Target, an ACB domain-containing protein from Diversispora: MAQDLFKQAGDNFTALVSSANVSNEDQLKAYGWYKQATVGDASSTRPTGLFSKETAKWDAWFERKGKSQDEAKQEYINWVNELRVKYA

Starting binder: MSFKEEIGKLADEYADGGLNSEADVDKFAKKVLKIYKKHKKKGDVSKEEFLEVLDAIYDFLADWLEVLYGENIIKKLKKSLEELKKEVQ

Modelled complex:
Amino acid sequence: MAQDLFKQAGDNFTALVSSANVSNEDQLKAYGWYKQATVGDASSTRPTGLFSKETAKWDAWFERKGKSQDEAKQEYINWVNELRVKYA
Amino acid sequence: MSFKEEIGKLADEYADGGLNSEADVDKFAKKVLKIYKKHKKKGDVSKEEFLEVLDAIYDFLADWLEVLYGENIIKKLKKSLEELKKEVQ
């Protein structure tokens, strides 16, 4: 049941991004919670590589360091629900 | 602009919502190849460097695309980049 809600939130986010102009900031927050939920804590090494957006992705993930994976799943679900209202 | 700088700029542009369909992935792959051929002609990129950059593109984009667009676009991206690897070998 809880895993179904997390998967549903992912499907809803994909649909939202396909149908609305979701801001980069809002996408990055969703990314951060998603990575914390699925992987756990980000690496302590901030990337400075070939792609400029790589650091923004890592910053969003690193900001959520220390949150449990279950907590991050709920936060992801909550955020996607907020975005569906915001871009309705 | 160097090969790596031009590819980095292209990948950043496509990360901003430019890879939400299979057709978008095809356009991206064609542009990557065009940039490679231009720089190869100028003598400022090797085949080995190009193959390494293709792996870096995948690592950068796949993670982002998983969150935004799900597994199908990732699979298409991987297939398209592997086809580029074969084409230049």

All structures and binding effects here are model predictions, and experiments might show something different.

## Variant 1: D12N and W64Y

Q: Binder D12 lies against target F51, S52 and K53, hydrogen-bonding to the latter two, while binder W64 packs against target Q27, L28, Y31 and K57. What do D12N and W64Y do together?

A: The variant is predicted to bind more weakly, so the starting design remains the baseline. No reliable pose emerges. The lost charge, the smaller ring or both could be responsible.

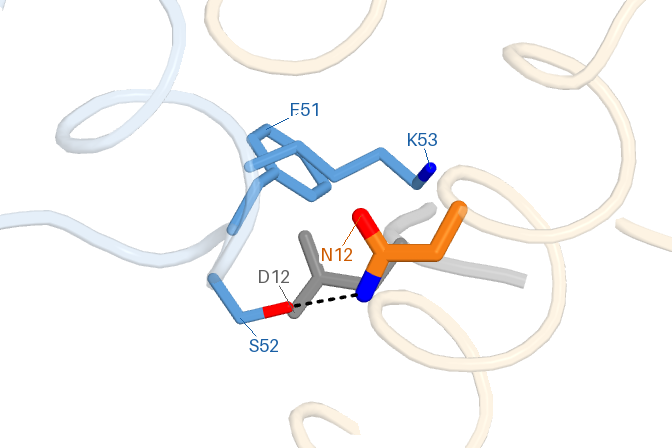
D12N is shown with target F51, S52 and K53, with the old side chain gray, the new one orange and target residues blue. Each close-up shows one of several predicted models, with close polar atoms joined by dashes; the text follows the consensus of the predictions, so the two can differ.

## Variant 2: D12W and W64Q

Q: What if the binder's hydrogen-bonding aspartate becomes a large aromatic, D12W, and its packing tryptophan becomes an amide, W64Q?

A: This is predicted to be deleterious, and the baseline stays. The binder's placement is uncertain. Tryptophan may fit poorly at a polar contact, and glutamine offers less packing surface, but the effects cannot be separated.

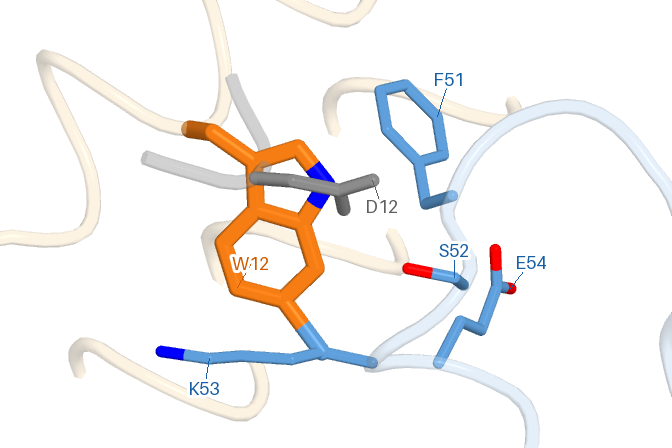
D12W is shown with target F51, S52, K53 and E54.

## Variant 3: D12E and F60L

Q: Binder F60, in helix 3, packs against target F51, K53 and E54, and its backbone hydrogen-bonds to K57. How does F60L fare alongside D12E, which lengthens the acid facing target S52?

A: The pair is predicted to be neutral and is not kept. L60 preserves the phenylalanine's contacts. E12 still hydrogen-bonds to S52 but loses F51 and K53. Retaining an acid and a hydrophobic side chain may be enough here.

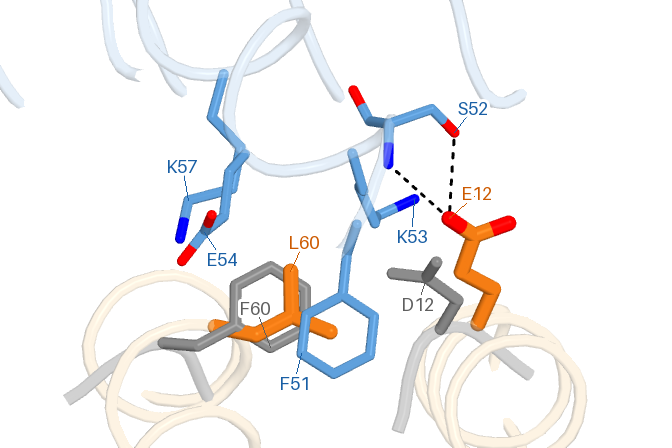
F60L and D12E are shown with target F51, S52, K53, E54 and K57.

## Variant 4: G8R and L68R

Q: Binder G8 only grazes target L50 and F51. Binder L68 packs against target F13 and Q27, with a backbone hydrogen bond to T14. What follows from G8R with L68R?

A: The modelled interaction gets weaker, leaving the baseline in place. The complex cannot be modelled with confidence. Both substitutions put a long, charged side chain near hydrophobic target residues, and either could be costly.

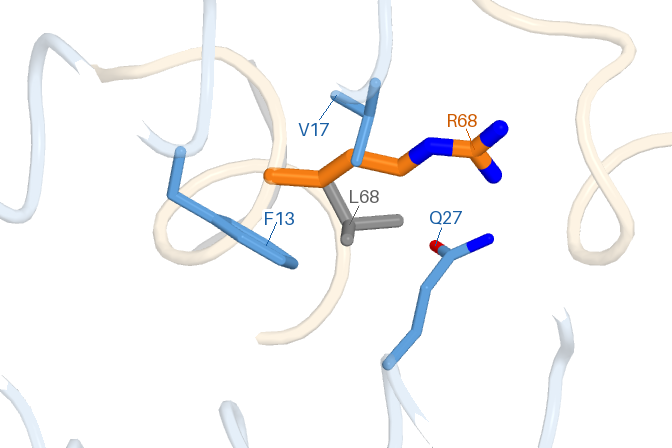
L68R is shown with target F13, V17 and Q27.

## Variant 5: L68M and Y69T

Q: Next to binder L68, which rests on target F13 and Q27, binder Y69 packs against target V17. What happens with L68M and Y69T?

A: The variant is predicted to bind far more tightly and becomes the baseline. M68 keeps F13 and Q27 but loses the backbone bond to T14, which T69 just brushes. Target K53 gains packing from binder W64 and loses it from binder D16. These contacts do not readily explain so large a gain. Flexible methionine may fit better, or removing tyrosine may ease crowding.

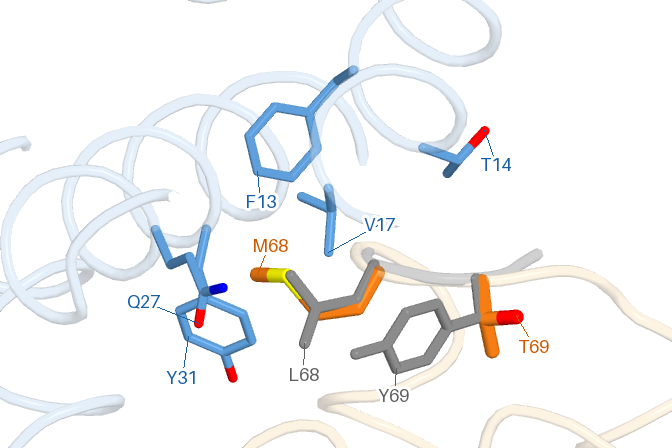
L68M and Y69T are shown with target F13, T14, V17, Q27 and Y31.

## Variant 6: D12R

Q: Binder D12 now packs against target F51 and S52 and hydrogen-bonds to S52 and the K53 backbone. What does reversing its charge with D12R do?

A: It is expected to hurt greatly, so D12 stays. The model finds no dependable arrangement. Arginine probably cannot replace aspartate as a hydrogen-bond acceptor, and it brings positive charge close to K53.

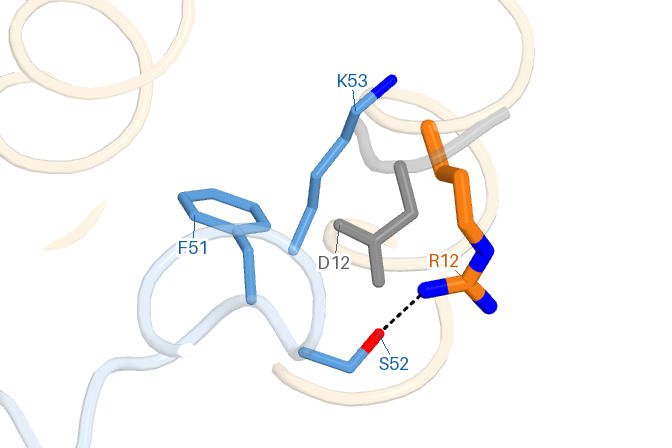
D12R is shown with target F51, S52 and K53.

## Variant 7: L33F and T69R

Q: Binder L33, in helix 2, has no consistent contact with the target, and binder T69 lightly touches target T14. How do L33F and T69R compare with the baseline?

A: They are predicted to bind worse and are dropped. F33 also lacks steady contact, while R69 only skims target T14, V17 and S18. The contacts offer no clear cause.

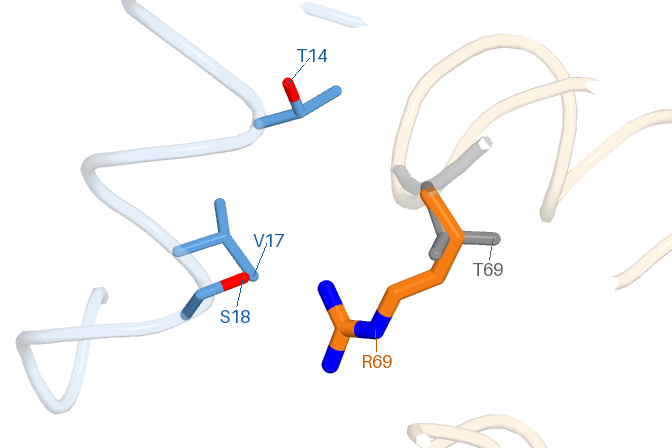
T69R is shown with target T14, V17 and S18.

## Variant 8: M68K

Q: Binder M68 packs against target F13 and Q27. What is the effect of M68K, similar in length but charged?

A: The modelled interaction gets much weaker, and methionine is retained. K68 still meets F13 and forms hydrogen bonds to Q27 and, through its backbone, T14. Elsewhere, binder D12 loses its packing on target F51, and binder A15 and W64 lose theirs on K53. The new bonds probably cannot repay the cost of placing a charge beside an aromatic patch.

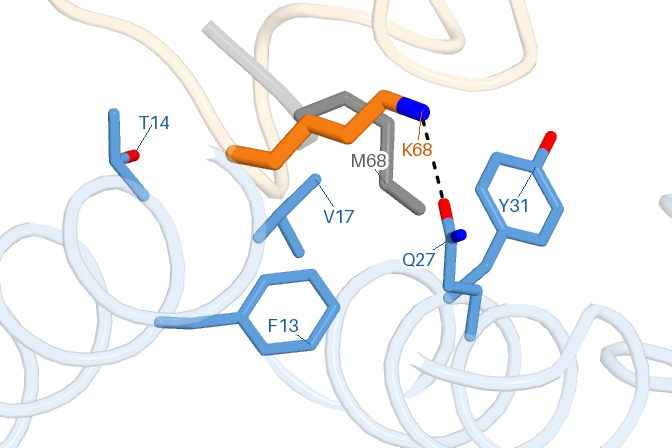
M68K is shown with target F13, T14, V17, Q27 and Y31.

## Variant 9: D12Y and E66L

Q: Binder D12 hydrogen-bonds around target S52, and binder E66 lies against target Y34. What if both acids are replaced, by D12Y and E66L?

A: The result is predicted to be strongly deleterious, and neither substitution is adopted. With no trustworthy pose, the cause is open, though the loss fits a preference for a small acid at position 12.

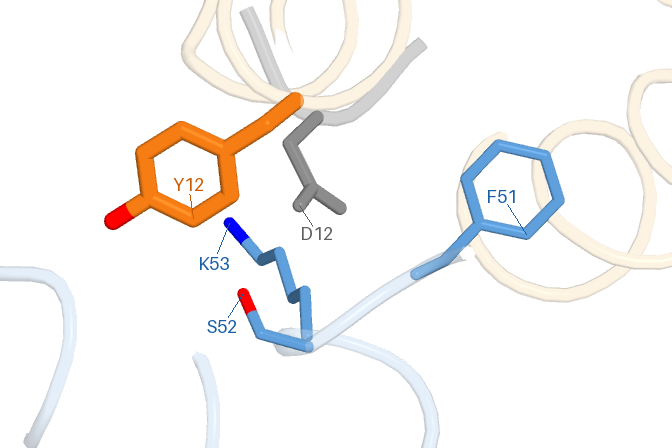
D12Y is shown with target F51, S52 and K53.

## Variant 10: K4M and T69V

Q: Binder K4, in helix 1, packs against target L50, and binder T69 sits at the edge of target T14. What comes of the more hydrophobic K4M and T69V?

A: This variant is predicted to bind more weakly, so the baseline holds. M4 and V69 touch the same residues as before, leaving the decline unexplained.

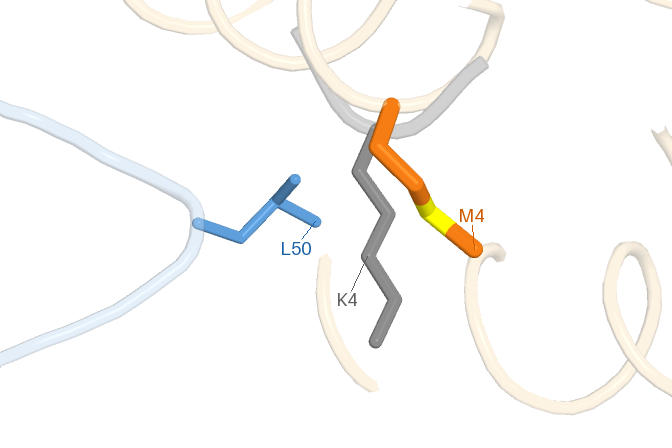
K4M is shown with target L50.

## Variant 11: D12E and F60L

Q: Binder D12 still bonds to target S52 and K53, while binder F60 now packs against target F51, K53, E54 and K57. How do D12E and F60L fare on the baseline carrying M68 and T69?

A: Here the pair is expected to hurt and is set aside. E12 keeps the hydrogen bonds, but L60 no longer packs against E54 or K57, and binder positions 11 and 12 lose target F51. Reduced packing may be the cost. A pair predicted to be neutral in one background need not be so in another.

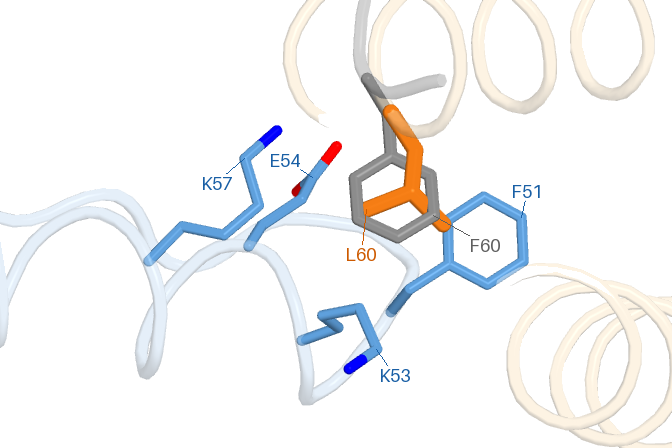
F60L is shown with target F51, K53, E54 and K57.

## Variant 12: W64Y

Q: Binder W64 spans target Q27, L28, Y31, K53 and K57. What does W64Y do by itself?

A: The binder is predicted to bind far worse, so W64 remains. No convincing pose is found. Tyrosine is also aromatic, but its smaller ring probably cannot cover the surface that tryptophan bridges.

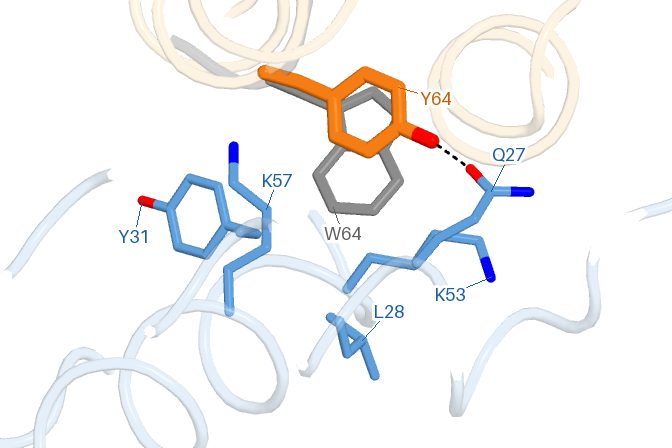
W64Y is shown with target Q27, L28, Y31, K53 and K57.

## Variant 13: K4E and E66I

Q: Binder K4 rests on target L50, and binder E66 on target Y34. What results from K4E with E66I?

A: The combination is predicted to be deleterious and is not carried forward. E4 still packs against L50, whereas I66 hardly reaches Y34. The shorter, branched isoleucine may suit that tyrosine poorly, although the charge reversal could also contribute.

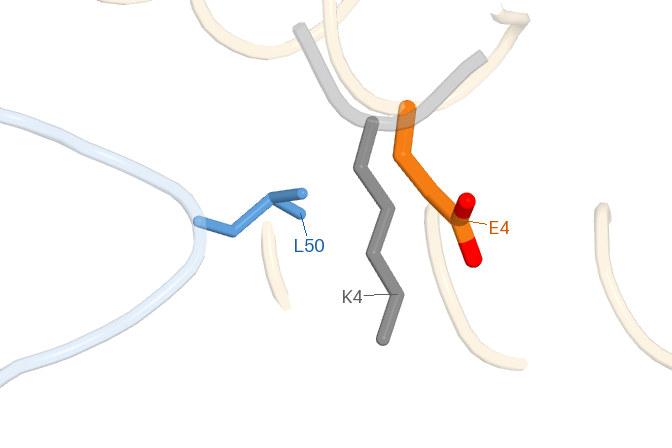
K4E is shown with target L50.

## Variant 14: V67I

Q: Binder V67 sits among target F13, Y31 and Y34. What does one extra carbon, V67I, change?

A: The variant is predicted to bind much more weakly, and valine stays. I67 meets the same aromatics and binder M68 gains target V17, but binder A15 and W64 lose target K53. The site may be so snug that extra bulk shifts the binder.

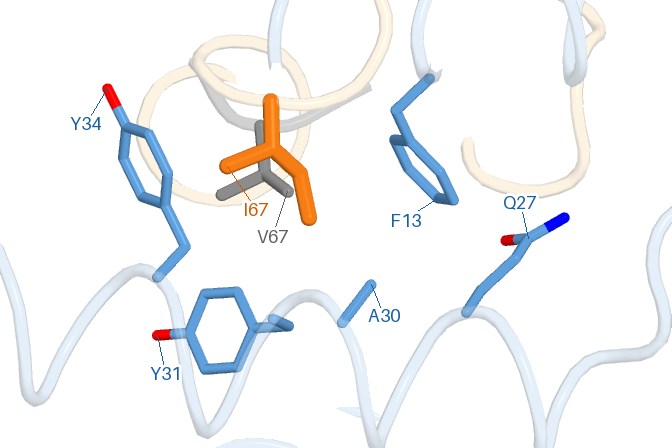
V67I is shown with target F13, Q27, A30, Y31 and Y34.

## Variant 15: G8A and A11Y

Q: In helix 1, binder G8 has only slight contact with target L50 and F51, and binder A11 packs against F51. What happens on enlarging both, with G8A and A11Y?

A: The modelled interaction gets stronger, making this the new baseline. A8 packs against L50 and F51, while Y11 lies against F51 and K53 and hydrogen-bonds to target E54. Binder E5 gains L50 and binder I7 gains F51, although binder K4 loses L50 and binder D12 loses F51 and its bond to the S52 backbone. Fuller coverage of the target's L50–F51 loop is a likely reason, with the credit not assignable to either substitution alone.

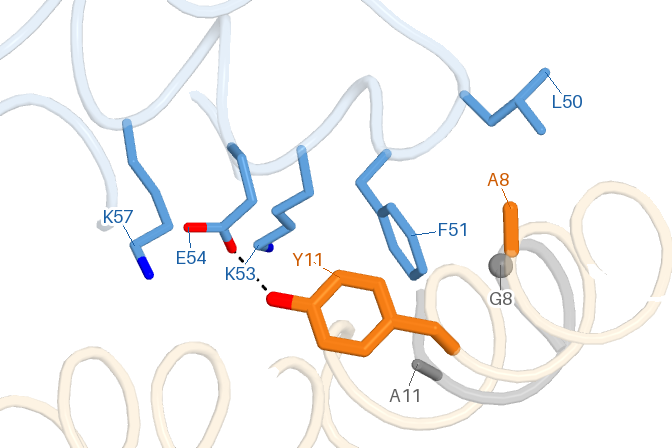
A11Y and G8A are shown with target L50, F51, K53, E54 and K57.

## Variant 16: A56E

Q: Binder A56, in helix 3, makes no steady target contact in this baseline. What does A56E do?

A: It is predicted to be beneficial and joins the baseline. E56 itself only brushes target F51, but binder K4 now packs against L50 and F51, and binder I57 against F51. The effect may be indirect, with the helices settling better around that loop.

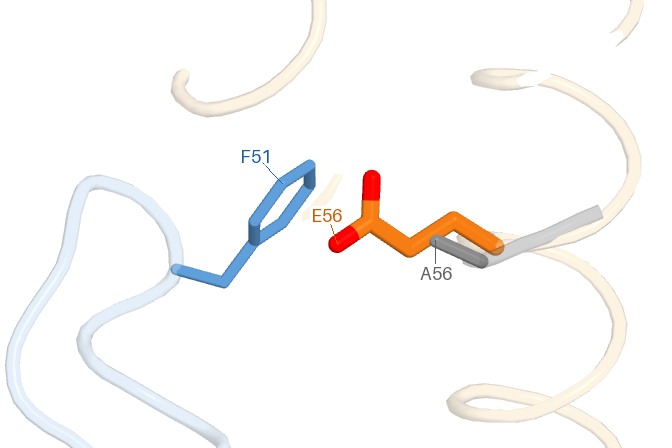
A56E is shown with target F51.

## Variant 17: E66G

Q: Binder E66 now both packs against and hydrogen-bonds to target Y34. What follows from removing its side chain with E66G?

A: This is expected to hurt badly, and the baseline is unchanged. G66 has no lasting target contact, and binder V67 loses target F13, despite new hydrogen bonds from binder D12 to target K53 and binder M68 to target T14. Losing the Y34 contact probably matters, and glycine may also loosen the helix.

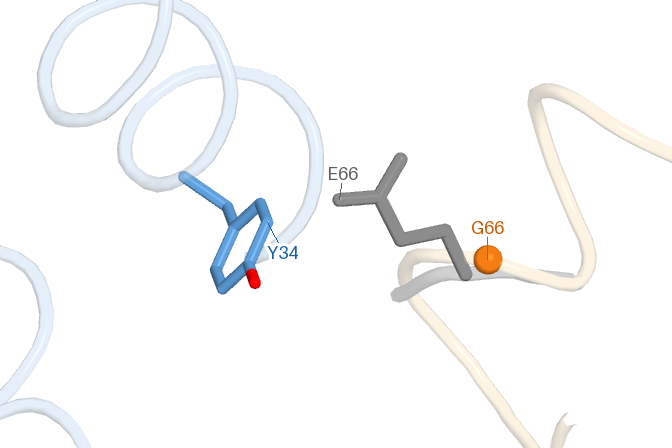
E66G is shown with target Y34.

## What the predictions favor

Variant 16 is the best design overall, carrying G8A, A11Y, A56E, L68M and Y69T. It has a confidently modelled interface and is predicted to bind far better than the starting design.

Final binder: MSFKEEIAKLYDEYADGGLNSEADVDKFAKKVLKIYKKHKKKGDVSKEEFLEVLDEIYDFLADWLEVMTGENIIKKLKKSLEELKKEVQ

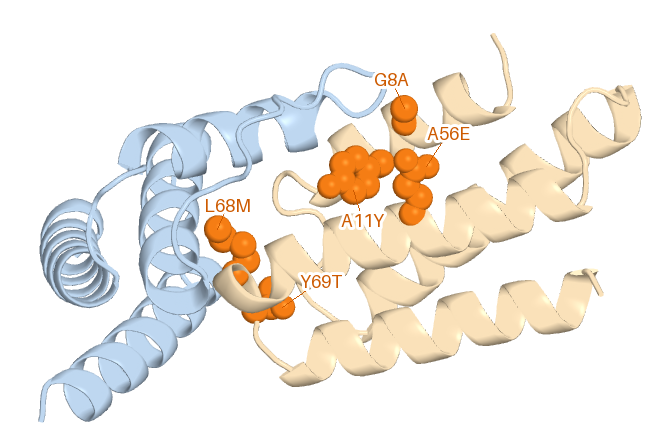
The whole final complex is shown with the target pale blue, the binder pale orange and side chains that differ from the start as orange spheres.

Against the target's helices, the predictions favor close-fitting side chains on binder helix 3: broad W64 across Q27, L28 and Y31, compact V67 among F13, Y31 and Y34, and uncharged M68 on F13 and Q27, paired with a small T69. Binder E66 supplies a hydrogen bond to target Y34. Binder D63, never varied, forms salt bridges with target K35 and K57.

Around target L50 and F51, they favor packing from binder K4, A8, Y11, I57 and F60, with Y11 also bonding to target E54 and E56 at the margin. Binder D12 provides a short acid for target S52, and binder D16 pairs with target K53.

The predictions argue against positive charge at binder positions 12 and 68, a smaller ring at 64, extra bulk at 67 and glycine at 66. Aromatics at 12 also look unfavorable, though they appear only in paired substitutions.